Nanobody mutations at the surface of a BPSL0067 family protein

The nanobody covers a patch made of a short helix, a strand and neighbouring loops on its target, a BPSL0067 family protein from Oxalobacteraceae. The helix mixes aliphatic and acidic side chains, while the strand and loops add aromatic rings and small polar groups.

Target sequence: MPYTAKKNFTEQAKIFGNGQCVALVRELTGAPASSTWREGDKLVDLLEINAPIAAGTAIATFFDGRYPNWPHGNHAAIFLRWVSNGIEVFHQWKGKAPHRRVLYFGRSQAQTFLRAEHYSVVK

Starting nanobody: QLQLVETGGGLVKPGGSLRLSCVVSGFSVFPISIAWVRQAPGKELEWVSSIFYVLNRLYYEDSVKGRFTISTDNAKNTLYLQMSSLKPEDTAVYYCARGRSPTDVRAMDHWGQGTQVTVSS

Folding the sequences together gives this model.
């Protein structure tokens, strides 16, 4: 069952929790600790069948169906919308205040967390 | 702005072959999927074949499997539809279309002008 943020969440100017990406997702969506997350639908699979996904849905990178607590290479964000060759997300990380960013599909040389095809719905 | 231009249509006898081309230009980021969609006179749009570049997957509508082959030449930004064993029911205007979803015609947001294929004795 997806975790979804309440309306108007992108209008907040504050840092969420400890400033990590997971803290923003948990605070905005009510999602539990990331150690309990399971991999839901992959965004590429939803895109392939043109399935709907709600703005505010929690998304993350997963390894073997789980969200790892690695120092690098994993990330969590809020899905905002599809754009022409990617997704727009709302996220933060340590040292970077909450903001919108476009993550593109098909950037074979980009790191995993910058590539939209590596994201799945958090359940 | 994104443009899709189809060529290669024409008149062919049943059992014949044609190769359609779709040249893609005016993009800032190359499309994530491109489809061939056809419309016979008085009929609705029918999805025919597509490539989903994100997953490198090719798709074919059941009635064209084994007769049509989709392919690309990335150096020329060109998508092809090789049509073989053509039947009268393949007669249609063939469009090249870009969309977010490879097979859903309703997800196509850019269309070429189309090229006429006529299969007749």
């Amino acid at each position: 069952m997806p975790y979804t943020a309440k309306k108007n969440f992108t209008e907040q100017a504050k840092i969420f929790g400890n400033g990590q990406c997971v803290a923003l997702v948990r605070e905005l969506t009510g999602a539990p600790a990331s150690s309990t997350w399971r991999e839901g639908d992959k965004l590429v699979d939803l895109l392939e069948i043109n399935a709907p996904i709600a703005a505010g849905t929690a998304i993350a990178t997963f390894f073997d169906g789980r969200y790892p607590n690695w120092p690098h290479g994993n990330h969590a964000a809020i899905f905002l919308r599809w754009v022409s060759n990617g997704i727009e997300v709302f996220h933060q990380w340590k040292g970077k205040a909450p903001h919108r960013r476009v993550l593109y599909f098909g950037r074979s040389q980009a790191q995993t967390f910058l590539r939209a095809e590596h994201y799945s719905v958090v359940k | 702005q994104l443009q899709l231009v189809e060529t290669g249509g024409g008149l062919v006898k049943p059992g014949g072959s044609l190769r359609l081309s779709c040249v893609v230009s005016g993009f800032s980021v190359f499309p994530i999927s491109i489809a061939w969609v056809r419309q016979a006179p008085g009929k609705e749009l029918e999805w025919v074949s597509s490539i989903f570049y994100v997953l490198n997957r090719l798709y074919y509508e059941d009635s064209v499997k084994g007769r049509f082959t989709i392919s690309t030449d990335n150096a020329k930004n060109t998508l092809y539809l090789q049509m073989s064993s053509l039947k009268p029911e393949d007669t249609a205007v063939y469009y090249c279309a870009r969309g977010r979803s490879p097979t859903d015609v309703r997800a196509m947001d850019h269309w070429g002008q189309g090229t006429q294929v006529t299969v007749s004795s």

All structures and mutational effects described here come from computation, and none from experiment. Residues are numbered sequentially along each chain, without an antibody numbering scheme.

At the start, the binder's CDR1 lies against target L47, N85 and F105. CDR2 covers target V44, L47 and E48, with binder R57 forming a salt bridge to the glutamate, and CDR3 reaches target L47, E48, N50 and W82. Every mutation is in the binder. Each mutant is built on and compared with the current lead, the best design up to that point.

1. L55Y, in CDR2, leaves the prediction essentially unchanged. The leucine only grazes target V44 and E48, whereas the tyrosine rests on V44 and hydrogen bonds to target D45. Nearby, binder F52 shifts from target L47 to V44, and binder V54 loses target F105, so the changes may cancel. The starting design remains the current lead.

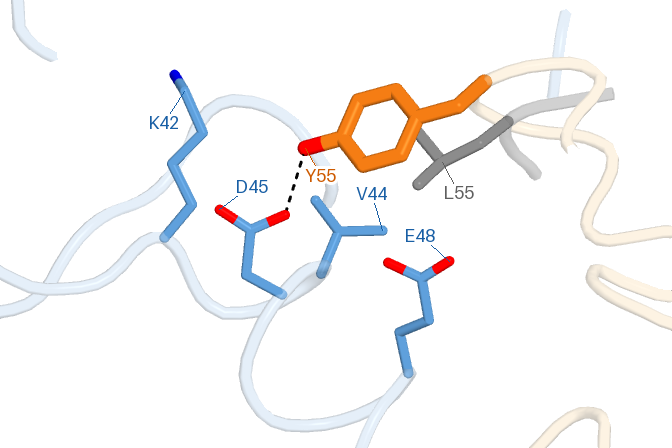
L55Y near target K42, V44, D45 and E48, with the old side chain gray, the new one orange and target residues blue. Each close-up shows one of several predicted models, with close polar atoms joined by dashes; the text counts only contacts that most of the models share.

2. F52Y, also in CDR2, comes out behind in the prediction. The phenylalanine lies against target L47 and E48, but the tyrosine cannot be placed reliably. An added hydroxyl may be hard to accommodate where the ring meets the helix.

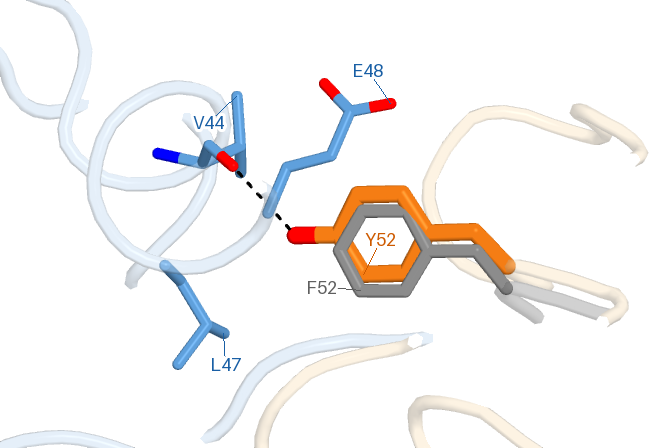
F52Y beside target V44, L47 and E48.

3. F30T, in CDR1, comes out about level with the current lead and is not kept. A hydrogen bond from the F30 backbone to target N85 disappears, and the threonine merely brushes target F105. Neither that bond nor the ring seems essential in this background.

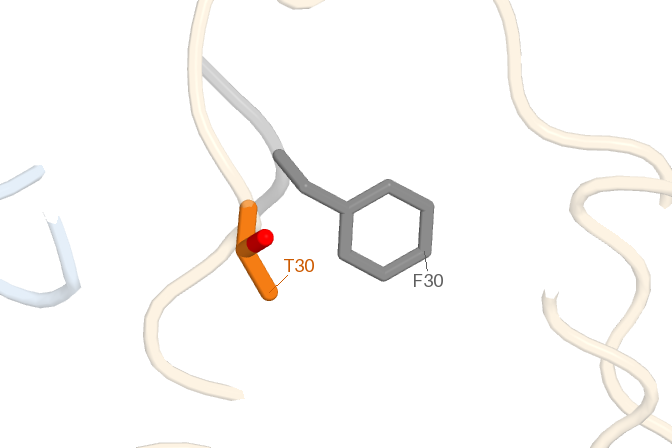
F30T, with the old binder laid onto the new pose and no target residue close enough to draw.

4. A107D, in CDR3, gives a predicted gain and becomes the current lead. Both side chains only skim target N50, so direct contact does not explain the result. Elsewhere, binder F30 now meets target G106, and binder R98 hydrogen bonds to the backbone of target S84. The aspartate may act by changing how the loops sit.

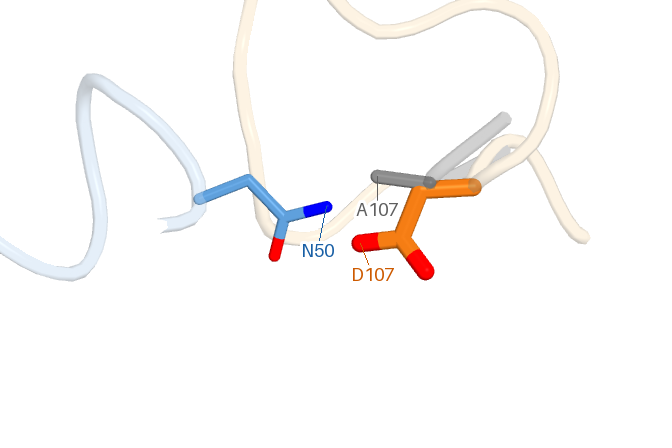
A107D beside target N50.

5. R100Y with S101N, both in CDR3, brings a large predicted loss. In the current lead, R100 lies against target L47 and W82, while S101 hydrogen bonds to the backbone of target E48 and contacts target N50. Neither replacement has a dependable modelled position, and the loss cannot be assigned to either alone.

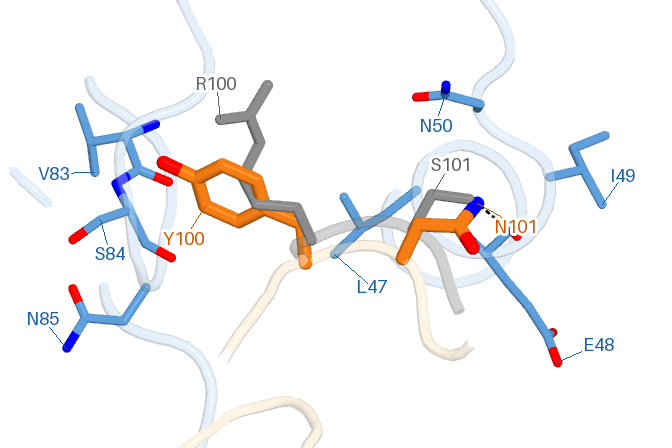
R100Y and S101N among target L47, E48, N50, V83 and S84.

6. S101G is expected to be a weaker binder. Glycine has no hydroxyl to offer the backbone of target E48 and no side chain to set against target N50, and it may also loosen the loop. Its placement is uncertain, so these explanations remain inferences.

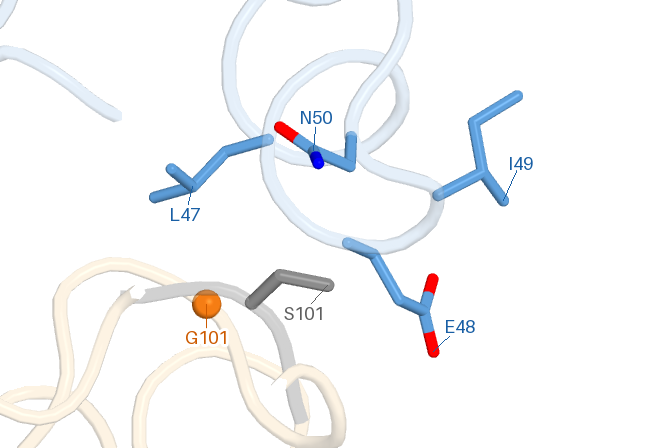
S101G beside target L47, E48, I49 and N50.

7. F30M with S101M falls far behind in the prediction. In the current lead, F30 rests on target F105 and G106, and S101 bonds to the backbone of target E48. Neither methionine is placed with confidence. Methionine cannot reproduce serine's hydrogen bonding, which may matter, but the mutation at position 30 could contribute too.

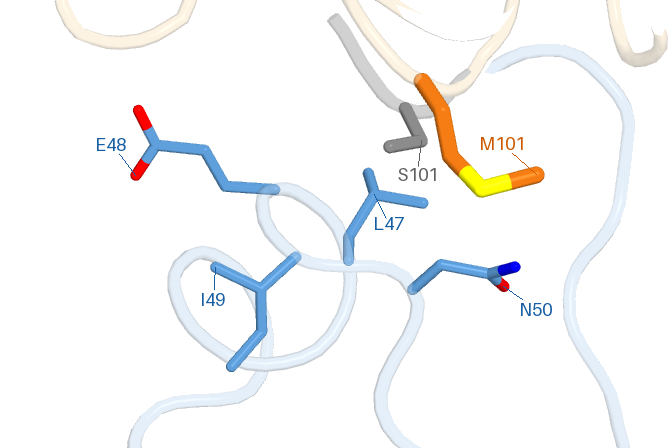
S101M beside target L47, E48, I49 and N50.

8. I32L in CDR1 with V54L in CDR2 produces a large predicted gain, and both are carried forward. Position 32 moves from target N85 to S84, while position 54 keeps target V44 and F105, a hydrophobic pair that the longer leucine may fill out better. Binder P31 picks up target N85 and F105, binder S101 switches its hydrogen bond from the backbone of target E48 to that of L47, and binder R98 loses its bonds to target S84. The credit for this rearrangement belongs to the pair.

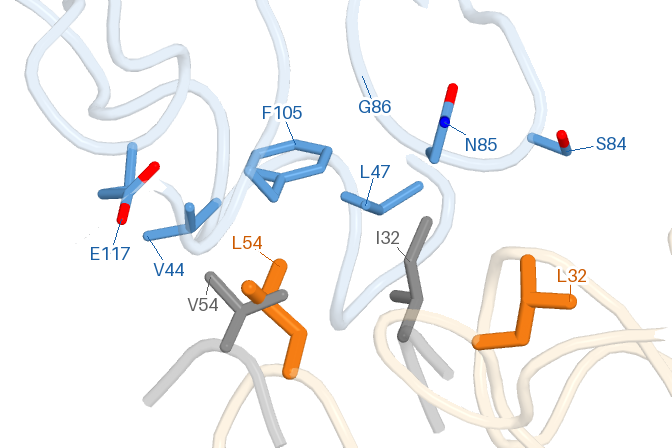
I32L and V54L among target V44, L47, S84, N85 and F105.

9. R100T with P102A, both in CDR3, is expected to bind much more weakly. The arginine's contact with target W82 gives way to a glancing one between threonine and target L47. Like the proline, the alanine contacts target E48, and it adds a hydrogen bond between their backbones, but binder S101 loses its bond to target L47. A new hydrogen bond need not make up for what is lost around it.

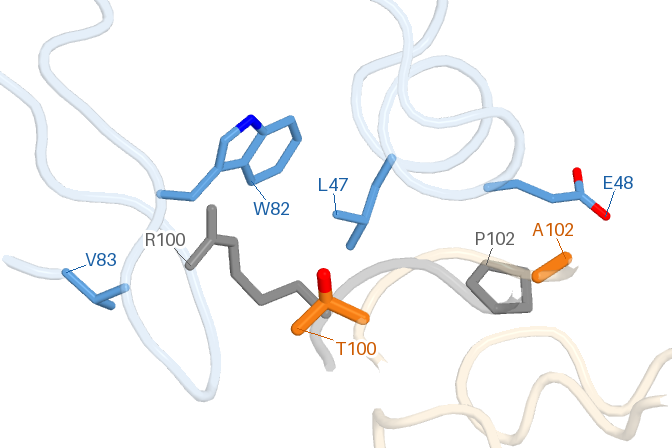
R100T and P102A near target L47, E48, W82 and V83.

10. S101Y carries a large predicted loss. The serine here hydrogen bonds to both the backbone of target L47 and target N50. No reliable position emerges for the tyrosine, whose hydroxyl probably lies too far from the binder's main chain to play the same role.

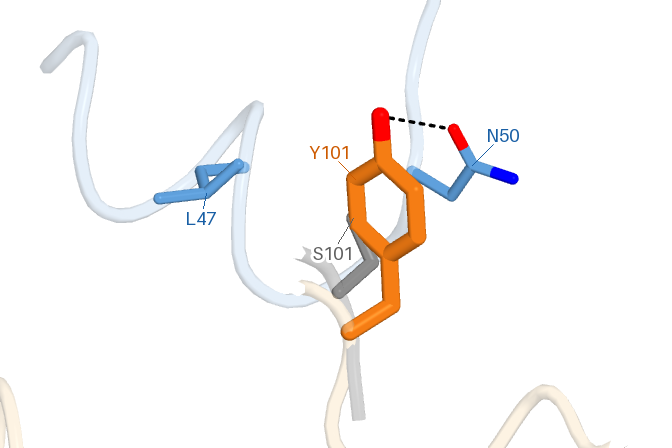
S101Y beside target L47 and N50.

11. With F52H, the design comes out far behind in the prediction. Phenylalanine's packing against target L47 and E48 is exchanged for a smaller, more polar ring whose location is unresolved. Together with F52Y, this suggests that the site prefers a wholly nonpolar ring.

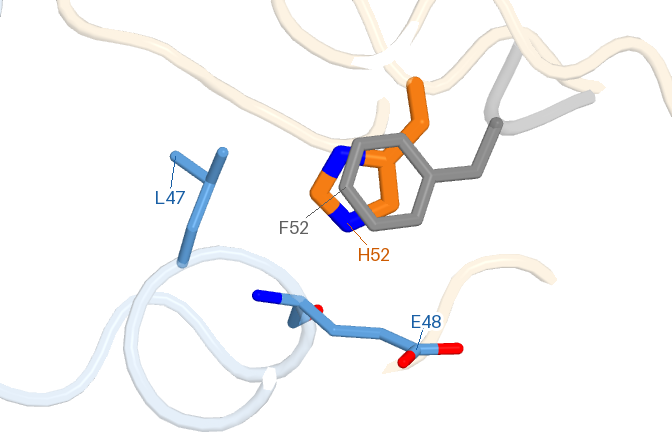
F52H beside target L47 and E48.

12. P31N, in CDR1, is expected to be a much weaker binder. The proline sits against target N85 and F105, while the asparagine's contacts cannot be assigned with confidence. Proline offers both a nonpolar surface and a restrained backbone, and losing either could explain the result.

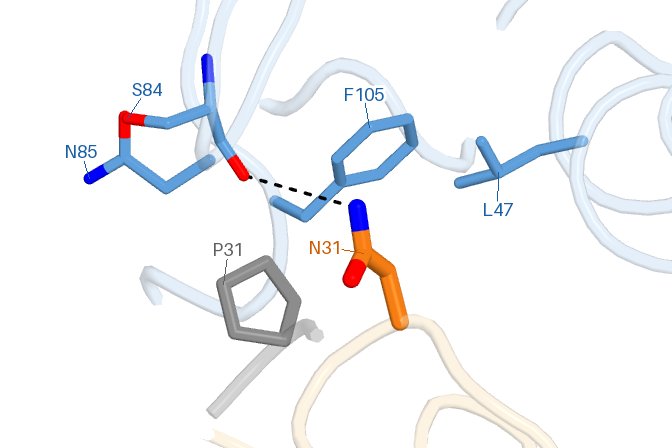
P31N near target L47, S84, N85 and F105.

13. For S101H, the prediction is a large loss. The mutation removes the hydroxyl that bonds to target N50 and the backbone of target L47, and the model does not settle where histidine goes. Histidine can hydrogen bond too, so size and geometry are likelier problems than polarity.

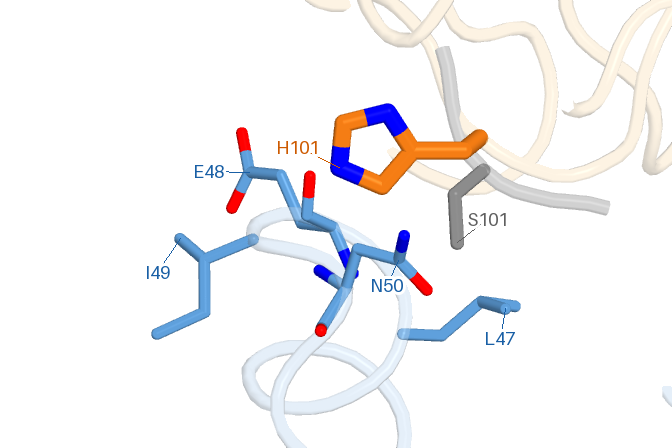
S101H beside target L47, E48, I49 and N50.

14. Y59K, in CDR2, comes out ahead in the prediction and joins the current lead. Both residues lie against target E48, but lysine turns a hydrogen bond into a salt bridge, plausibly a better match for the carboxylate. Other shifts may contribute: binder L32 takes over target N85 and F105 from binder P31, binder F30 leaves target F105, and binder R98 regains the backbone of target S84.

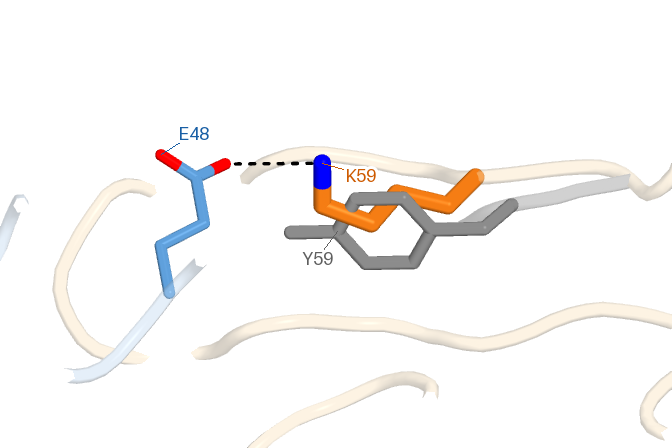
Y59K beside target E48.

15. S101Y, now in the background containing K59, again gives a large predicted loss. This time the tyrosine is seen resting on target L47 and N50 and hydrogen bonding to N50, but serine's bond to the L47 backbone is gone. Binder R98 also loses target S84, and binder R100 loses target W82. The ring appears to fit only at the expense of its CDR3 neighbours.

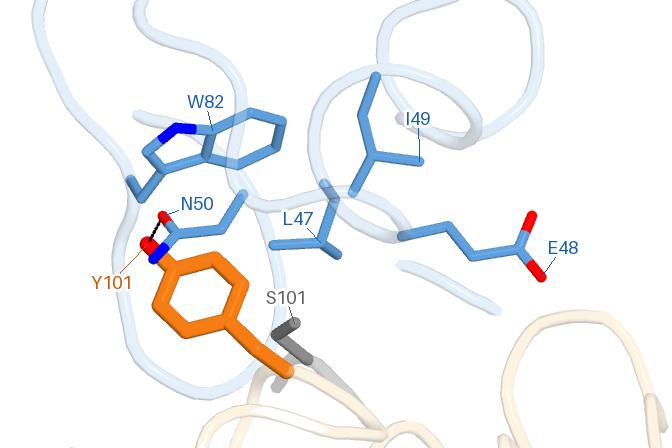
S101Y among target L47, E48, I49, N50 and W82.

16. L32T comes out behind in the prediction. Leucine reaches target N85 and F105, whereas threonine makes only marginal contact with target L47 and F105. The shorter, more polar side chain probably leaves this partly hydrophobic surface poorly covered.

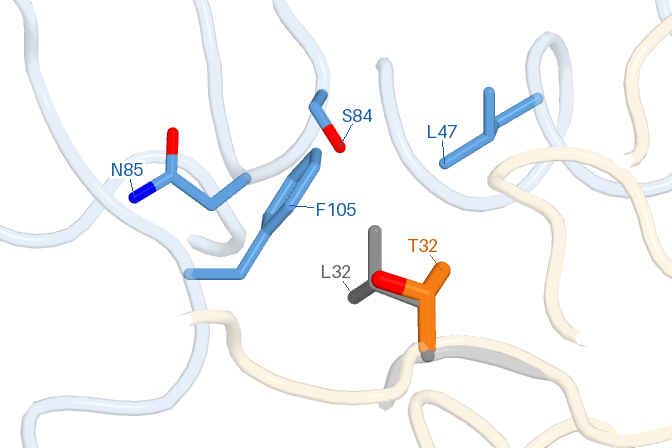
L32T near target L47, S84, N85 and F105.

17. R98L, in CDR3, is expected to weaken binding greatly. Arginine hydrogen bonds to both the backbone and the side chain of target S84, which a leucine side chain cannot do, and the leucine finds no lasting contact. Binder R100 also loses target S84, and binder S101 loses target L47 and N50, suggesting that R98 helps seat the whole loop.

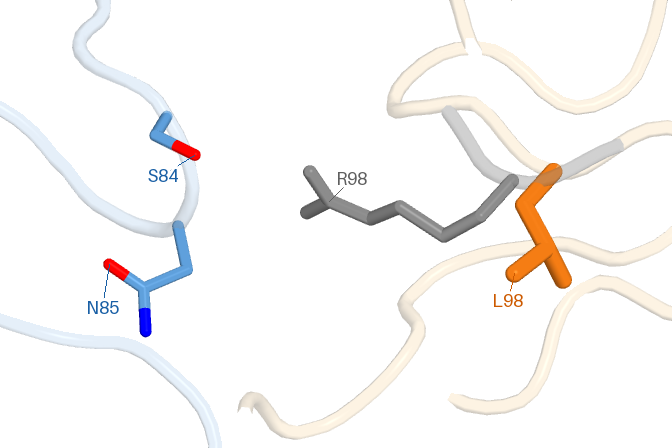
R98L beside target S84 and N85.

18. R100H results in a large predicted loss. Arginine spans target W82 and S84, but the shorter histidine retains only S84, so reach seems to matter here. The disturbance also spreads: binder R98 loses its bond to the backbone of target S84, and binder P31 replaces binder L32 against target N85 and F105.

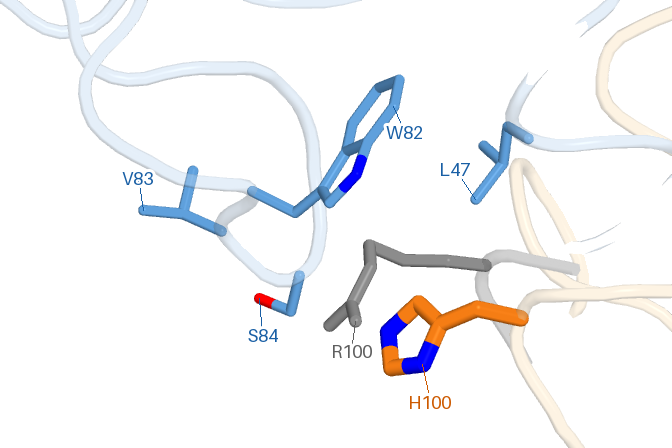
R100H near target L47, W82, V83 and S84.

The best design overall is mutant 14, which carries I32L, V54L, Y59K and A107D. It comes out far ahead of the start in the prediction, and its interface is modelled with moderate confidence.

Final nanobody: QLQLVETGGGLVKPGGSLRLSCVVSGFSVFPLSIAWVRQAPGKELEWVSSIFYLLNRLKYEDSVKGRFTISTDNAKNTLYLQMSSLKPEDTAVYYCARGRSPTDVRDMDHWGQGTQVTVSS

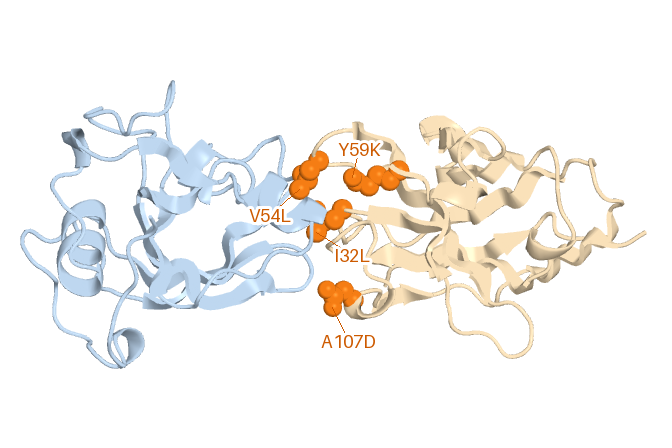
The whole final complex, with the target pale blue, the binder pale orange and side chains that differ from the start as orange spheres.

On this target, the predictions favor nonpolar cover for target V44, L47 and F105, supplied by binder L32, F52 and L54, with the two leucines supported as a pair. They also favor positive charge beside target E48, where binder R57 and K59 form salt bridges and binder P102 adds packing.

In CDR3, the predictions favor polar side chains of the appropriate length. Binder R98 bonds to target S84, binder R100 stretches to target W82, and the small S101 reaches the backbone of target L47. Aspartate is preferred to alanine at binder position 107, and in the final model it joins binder D104 in hydrogen bonding to target N50.

The changes to avoid in the binder, according to the predictions, are more polar rings at 52, threonine at 32, asparagine in place of P31, shorter replacements for R98 or R100, and either glycine or a bulky residue at 101. Positions 30 and 55 appear more tolerant, though each is tested alone only once.